Student: Which surface of the target does this minibinder cover? The target is an Actinomycetes protein of the bacteriocin-protection, YdeI or OmpD-associated family.

Target sequence: MAPESTTVDVMDYTGTFEIIAGNNAAFVIPDEFVAQLDSGGRPKVTVAVNGSNFRTSIARMGGRYLLGINKARREEAGLTAGETYTLQIEPDREERTVELPADLATALGGDKAALGRWEALSFTAKREIAEPIEAAKKPETRERRVAKAVEALRS

Starting binder: GEKEKEENLEILVKIGRKLIEKVEKGDTKNKDEYEKLKSIIEEFGEKYDGKLSEKALEILMDIQFIIIDVLNENFKALKVSIEELKKALAEV

Tutor: Its helices cover several target strands, their adjoining loops and the start of a helix. All structures and outcomes here are computed predictions, with no experimental check. Each round is compared with the current lead, initially the starting binder.

Student: What happens on changing the binder's glutamate 84 to methionine?

Tutor: The variant is predicted to bind worse. Glu84 hydrogen-bonds to target Asn23 and forms a salt bridge with target Lys71. Uncharged methionine cannot keep that bridge, which may explain why the variant has no reliable placement.

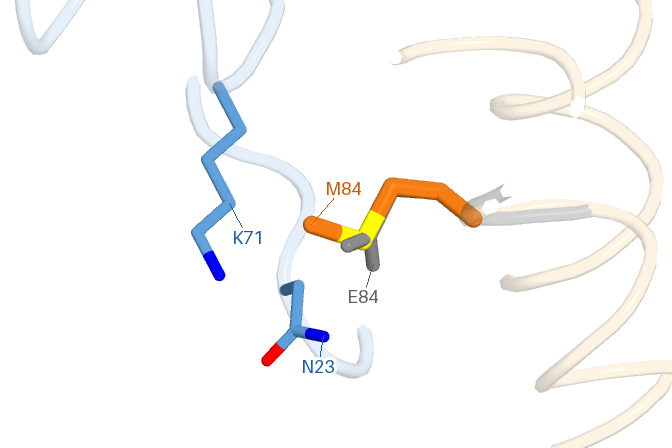
Glutamate 84 to methionine is overlaid on the earlier pose near target Asn23 and Lys71, with the old side chain gray, the new orange and target residues blue. These views use one predicted model apiece and draw its polar contacts as dashes; the description keeps to bonds found in a majority of the models.

Student: And leucine 60 to proline with glutamate 84 to alanine?

Tutor: The pair is predicted to impair binding, and the binder's position becomes uncertain. Leu60 normally rests against target Met61. Proline may distort the helix, while alanine lacks Glu84's charge, but their effects cannot be separated.

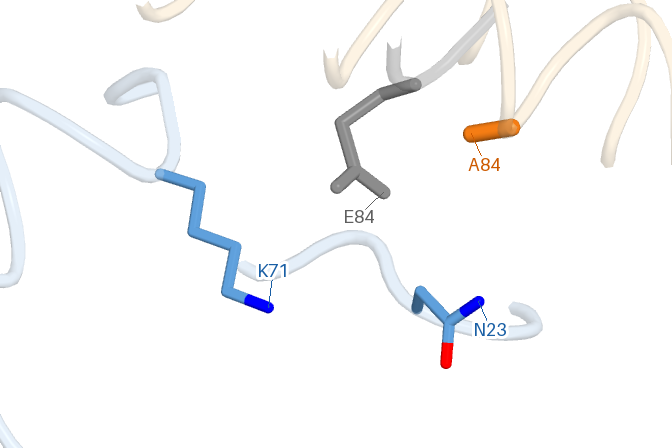
Glutamate 84 to alanine appears beside target Asn23 and Lys71.

Student: What about asparagine 74 to aspartate?

Tutor: Predicted binding is worse, with no dependable arrangement of the complex. This loop residue only grazes target Arg73, so the contacts don't explain the loss.

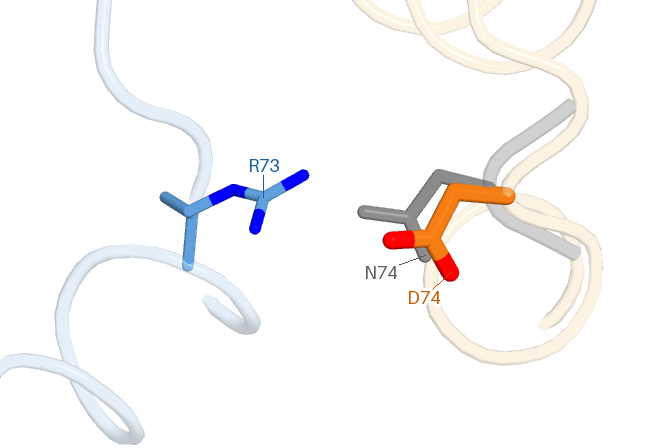
Asparagine 74 to aspartate is overlaid on the earlier pose near target Arg73.

Student: How does glutamate 46 to lysine fare?

Tutor: It is predicted to impair binding. Glu46 lies against target Arg60, where a positive side chain may be repelled, though the variant cannot be placed well enough to tell.

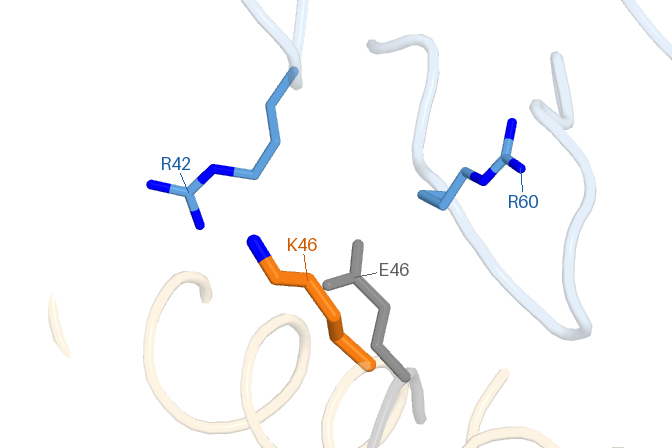
Glutamate 46 to lysine is shown with target Arg42 and Arg60.

Student: Suppose we combine phenylalanine 65 to methionine with lysine 87 to glutamate?

Tutor: That design is predicted to bind worse, and its docking is unclear. Phe65 covers target Asn24, Gly68 and Asn70, while Lys87 sits near the like-charged target Lys71. Losing the ring may outweigh any relief from repulsion.

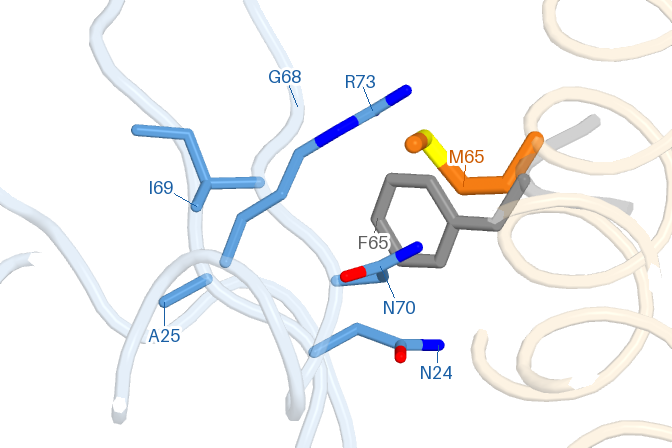
Phenylalanine 65 to methionine appears near target Asn24, Gly68 and Asn70.

Student: What of alanine 56 to glycine with isoleucine 68 to leucine?

Tutor: Together they are predicted to improve binding greatly, and both pass into the current lead. Position 56 makes no lasting target contact, and position 68 only brushes target Thr56 and Ser57, before and after. Elsewhere, binder Glu46 gains a salt bridge to target Arg42, and binder Glu54 and Leu57 settle against target Ala21 and Ile20, respectively. Some contacts disappear, including binder Lys76's bridge to target Glu76. The helix may seat differently, but neither substitution can take sole credit.

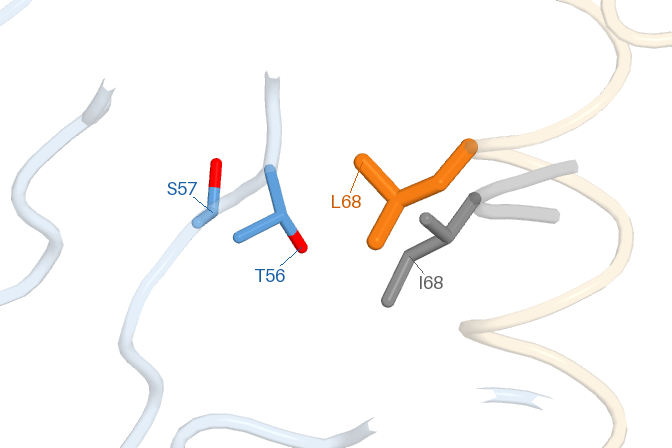
Isoleucine 68 to leucine is drawn with target Thr56 and Ser57.

Student: And leucine 57 to methionine plus glutamine 64 to isoleucine?

Tutor: This variant is predicted to bind far worse. Leu57 nestles against target Ile20, Ala21, Met61 and Gly62, of which methionine keeps only Ala21 and Met61. Ile64 also loses glutamine's contact with target Met61. Either loss could matter.

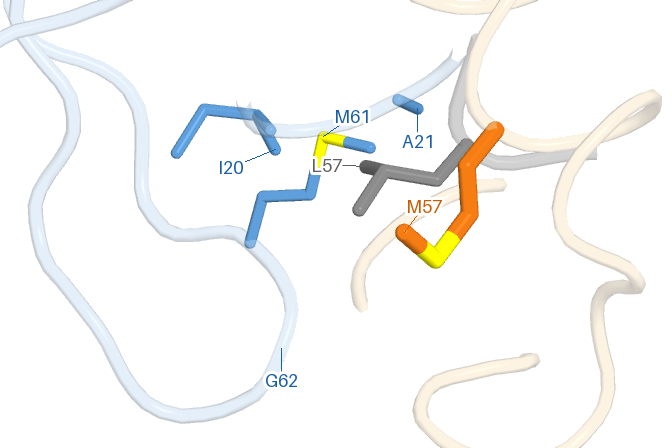
Leucine 57 to methionine appears among target Ile20, Ala21, Met61 and Gly62.

Student: What does glutamate 43 to glutamine do?

Tutor: It is predicted to impair binding severely. Both side chains merely skim target Arg42. Removing a negative charge may weaken longer-range attraction, but direct contacts don't account for so large an effect.

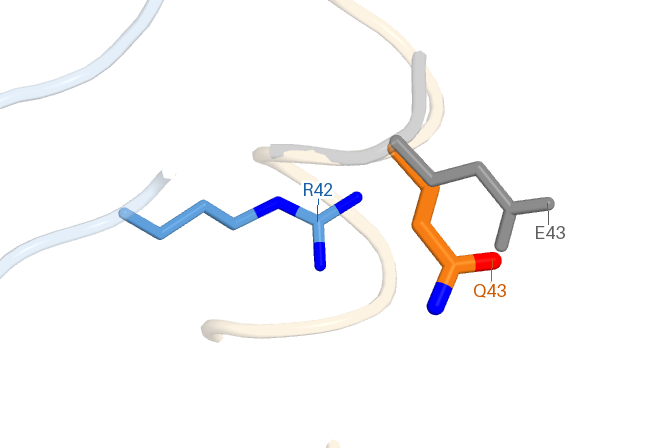
Glutamate 43 to glutamine is shown beside target Arg42.

Student: How about leucine 60 to methionine?

Tutor: Worse binding is predicted. Either residue leans on target Met61, but binder Leu57 loses its hold there, even as binder Asp49 gains a hydrogen bond to the target's Gly62 backbone. Leucine's branched shape may support this cluster better.

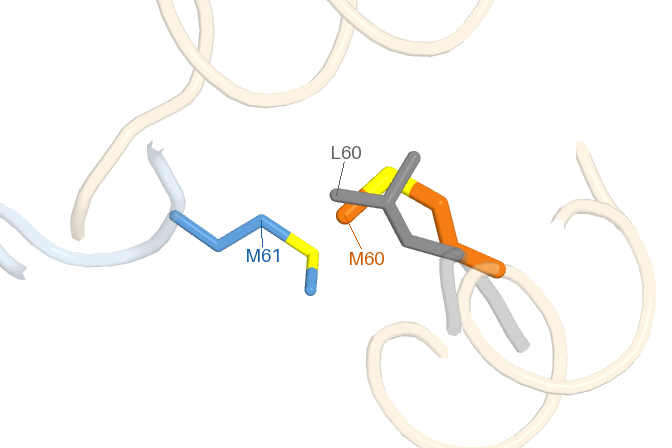
Leucine 60 to methionine is drawn with target Met61.

Student: And glutamate 46 to aspartate?

Tutor: The design is predicted to bind much worse. The salt bridge to target Arg42 survives, and binder Met61 and Asn72 even gain packing. The shorter side chain might constrain the bridge's geometry, but the contacts offer no clear explanation.

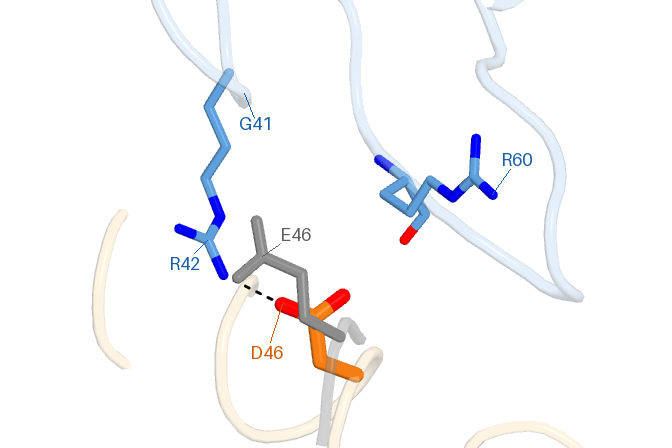
Glutamate 46 to aspartate appears with target Gly41, Arg42 and Arg60.

Student: What follows from phenylalanine 65 to methionine with asparagine 72 to aspartate?

Tutor: They are predicted to impair binding sharply. Met65 keeps target Gly68 and Asn70 but loses the ring's contacts with Asn24 and Ile69. Position 72 trades a hydrogen bond to the target's Arg55 backbone for a salt bridge with target Arg73. Both rounds with Met65 suggest the broad ring matters, although neither isolates it.

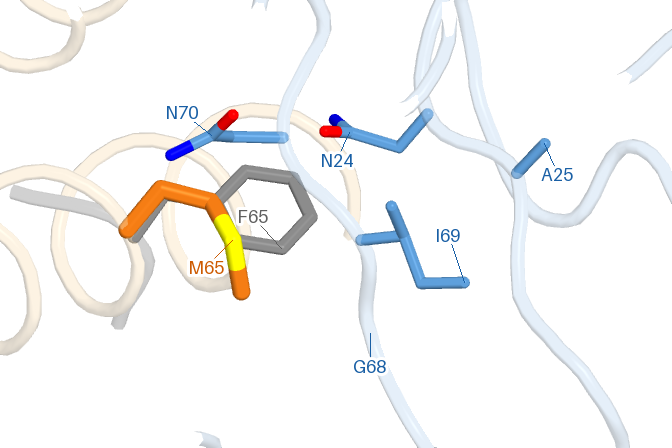
Phenylalanine 65 to methionine is shown against target Asn24, Gly68, Ile69 and Asn70.

Student: What about glutamate 73 to serine with valine 92 to isoleucine?

Tutor: Predicted binding is far worse. Neither loop position holds a steady target contact before or after, so the contacts leave this unexplained.

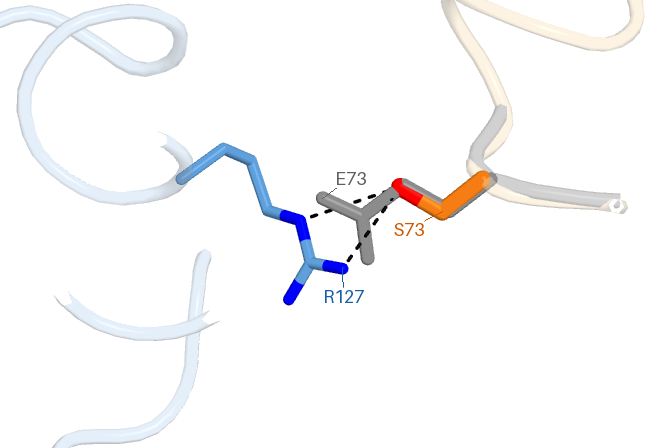
Glutamate 73 to serine appears with target Arg127, the old binder overlaid on the new pose.

Student: And isoleucine 41 to phenylalanine alongside leucine 60 to methionine?

Tutor: This combination is predicted to bind much worse. Position 41 loses its faint contact with target Met61, and position 60 now hardly reaches that residue. Since Met60 alone costs less, the bulky phenylalanine probably adds to the disruption.

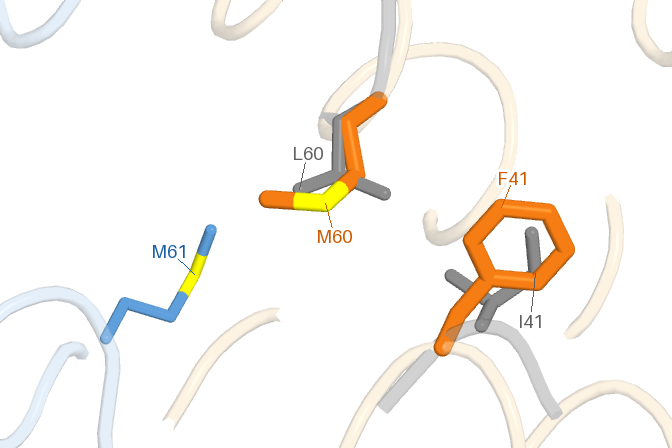
Isoleucine 41 to phenylalanine and leucine 60 to methionine appear with target Met61, the old binder overlaid on the new pose.

Student: How does glutamine 64 to histidine turn out?

Tutor: It is predicted to improve binding, and His64 joins the current lead. Like glutamine, it rests on target Met61, while binder Glu42 gains packing against target Ala59. A flat, polar ring may fit the methionine more snugly while tolerating water nearby.

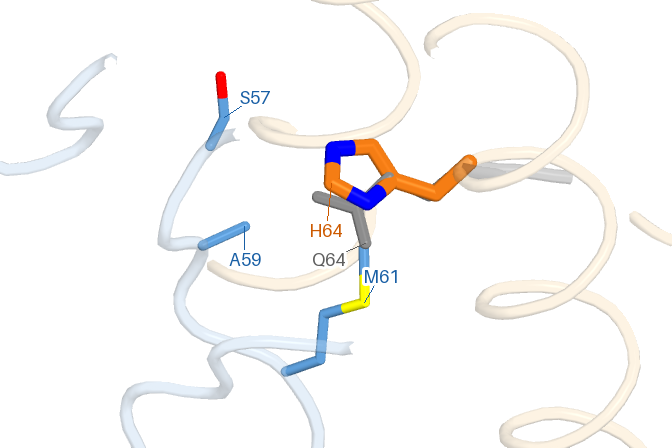
Glutamine 64 to histidine is drawn with target Ser57, Ala59 and Met61.

Student: What happens with glutamate 58 to serine?

Tutor: Predicted binding is essentially unchanged, so Glu58 stays. Serine keeps the packing on target Ala21 and the backbone hydrogen bond with target Asn24. It loses target Gly22 but adds hydrogen bonds to Asn24 and the Ala21 backbone, perhaps an even trade.

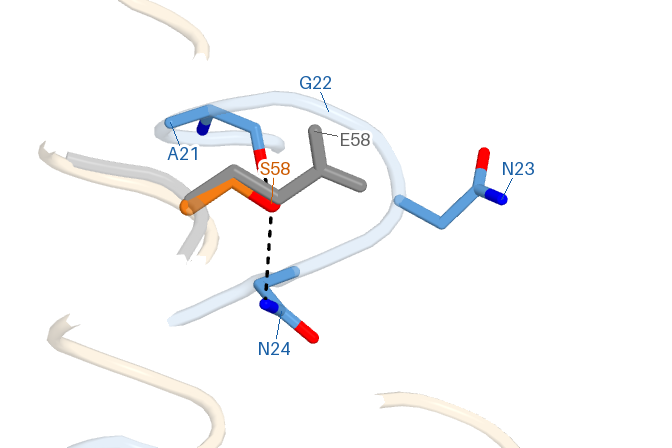
Glutamate 58 to serine appears beside target Ala21, Gly22 and Asn24.

Student: And aspartate 32 to leucine?

Tutor: The variant is predicted to bind about equally well, and the current lead stands. Asp32 hydrogen-bonds with target Ser122 and Thr124, whereas leucine makes no persistent contact, suggesting those bonds contribute little.

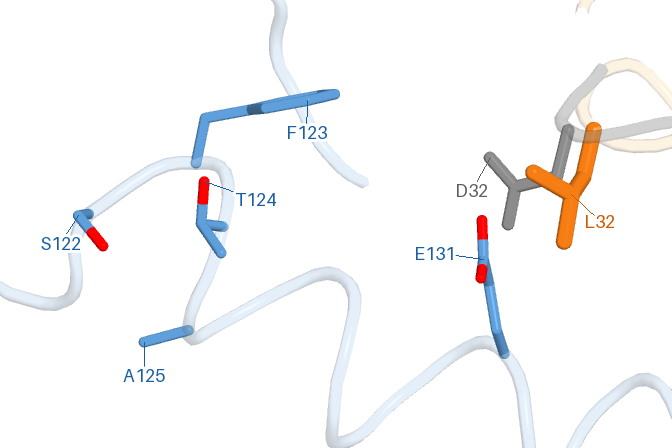
Aspartate 32 to leucine is shown near target Ser122, Phe123 and Thr124.

Student: What about methionine 61 to alanine with leucine 71 to tyrosine?

Tutor: These substitutions are predicted to impair binding greatly, leaving no trustworthy placement. The binder's Met61 fits against target Ile20, Asn24 and Leu66, while Leu71 only grazes target Arg96. Alanine probably leaves a hollow, though tyrosine's bulk could also contribute.

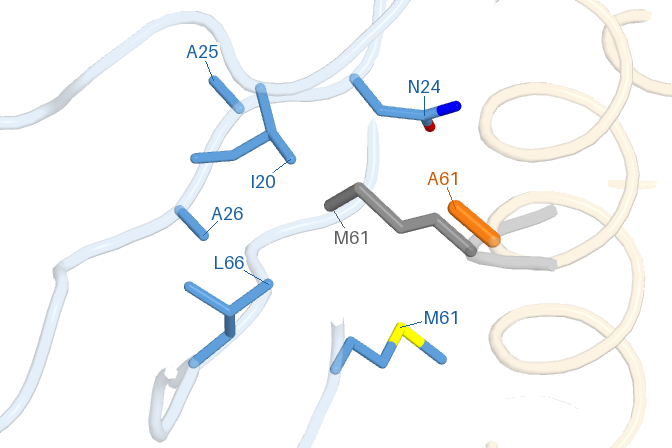
Methionine 61 to alanine appears among target Ile20, Asn24 and Leu66.

Student: Which design comes out best overall?

Tutor: The one carrying Gly56, His64 and Leu68, which is predicted to bind far better than the start.

Its sequence: GEKEKEENLEILVKIGRKLIEKVEKGDTKNKDEYEKLKSIIEEFGEKYDGKLSEKGLEILMDIHFIILDVLNENFKALKVSIEELKKALAEV

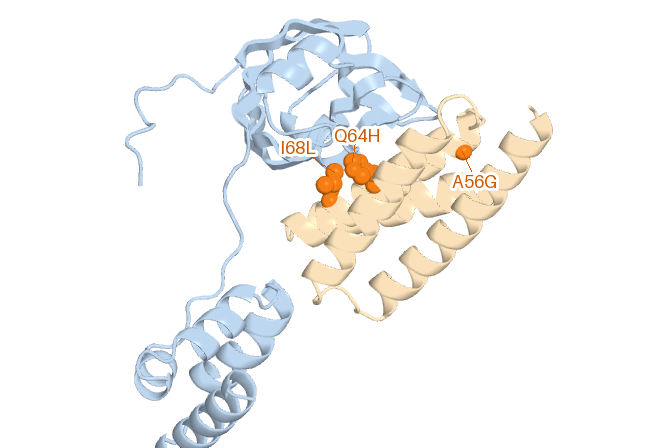
The whole final complex shows the target in pale blue and the binder in pale orange, with side chains that differ from the start as orange spheres.

Student: So what does this target want from a binder?

Tutor: The predictions favor a closely fitted central helix. Hydrophobic Leu57, Leu60 and Met61 on the binder cover the patch around target Ile20, Met61 and Leu66, with binder His64 alongside and aromatic Phe65 over target Gly68 and Asn70. The binder's Gly56 and Leu68 are favored as a pair.

Around that core, they favor glutamates at binder positions 43 and 46, near target Arg42, and at 84, facing target Lys71. Positions 32 and 58 each tolerate the replacement tried. The predictions argue against removing the charges at 43, 46 or 84, shortening Glu46, or exchanging the core leucines and phenylalanine for methionine, though some of that evidence comes from paired substitutions. Even a lightly touching residue such as binder Asn74 may not be free to change.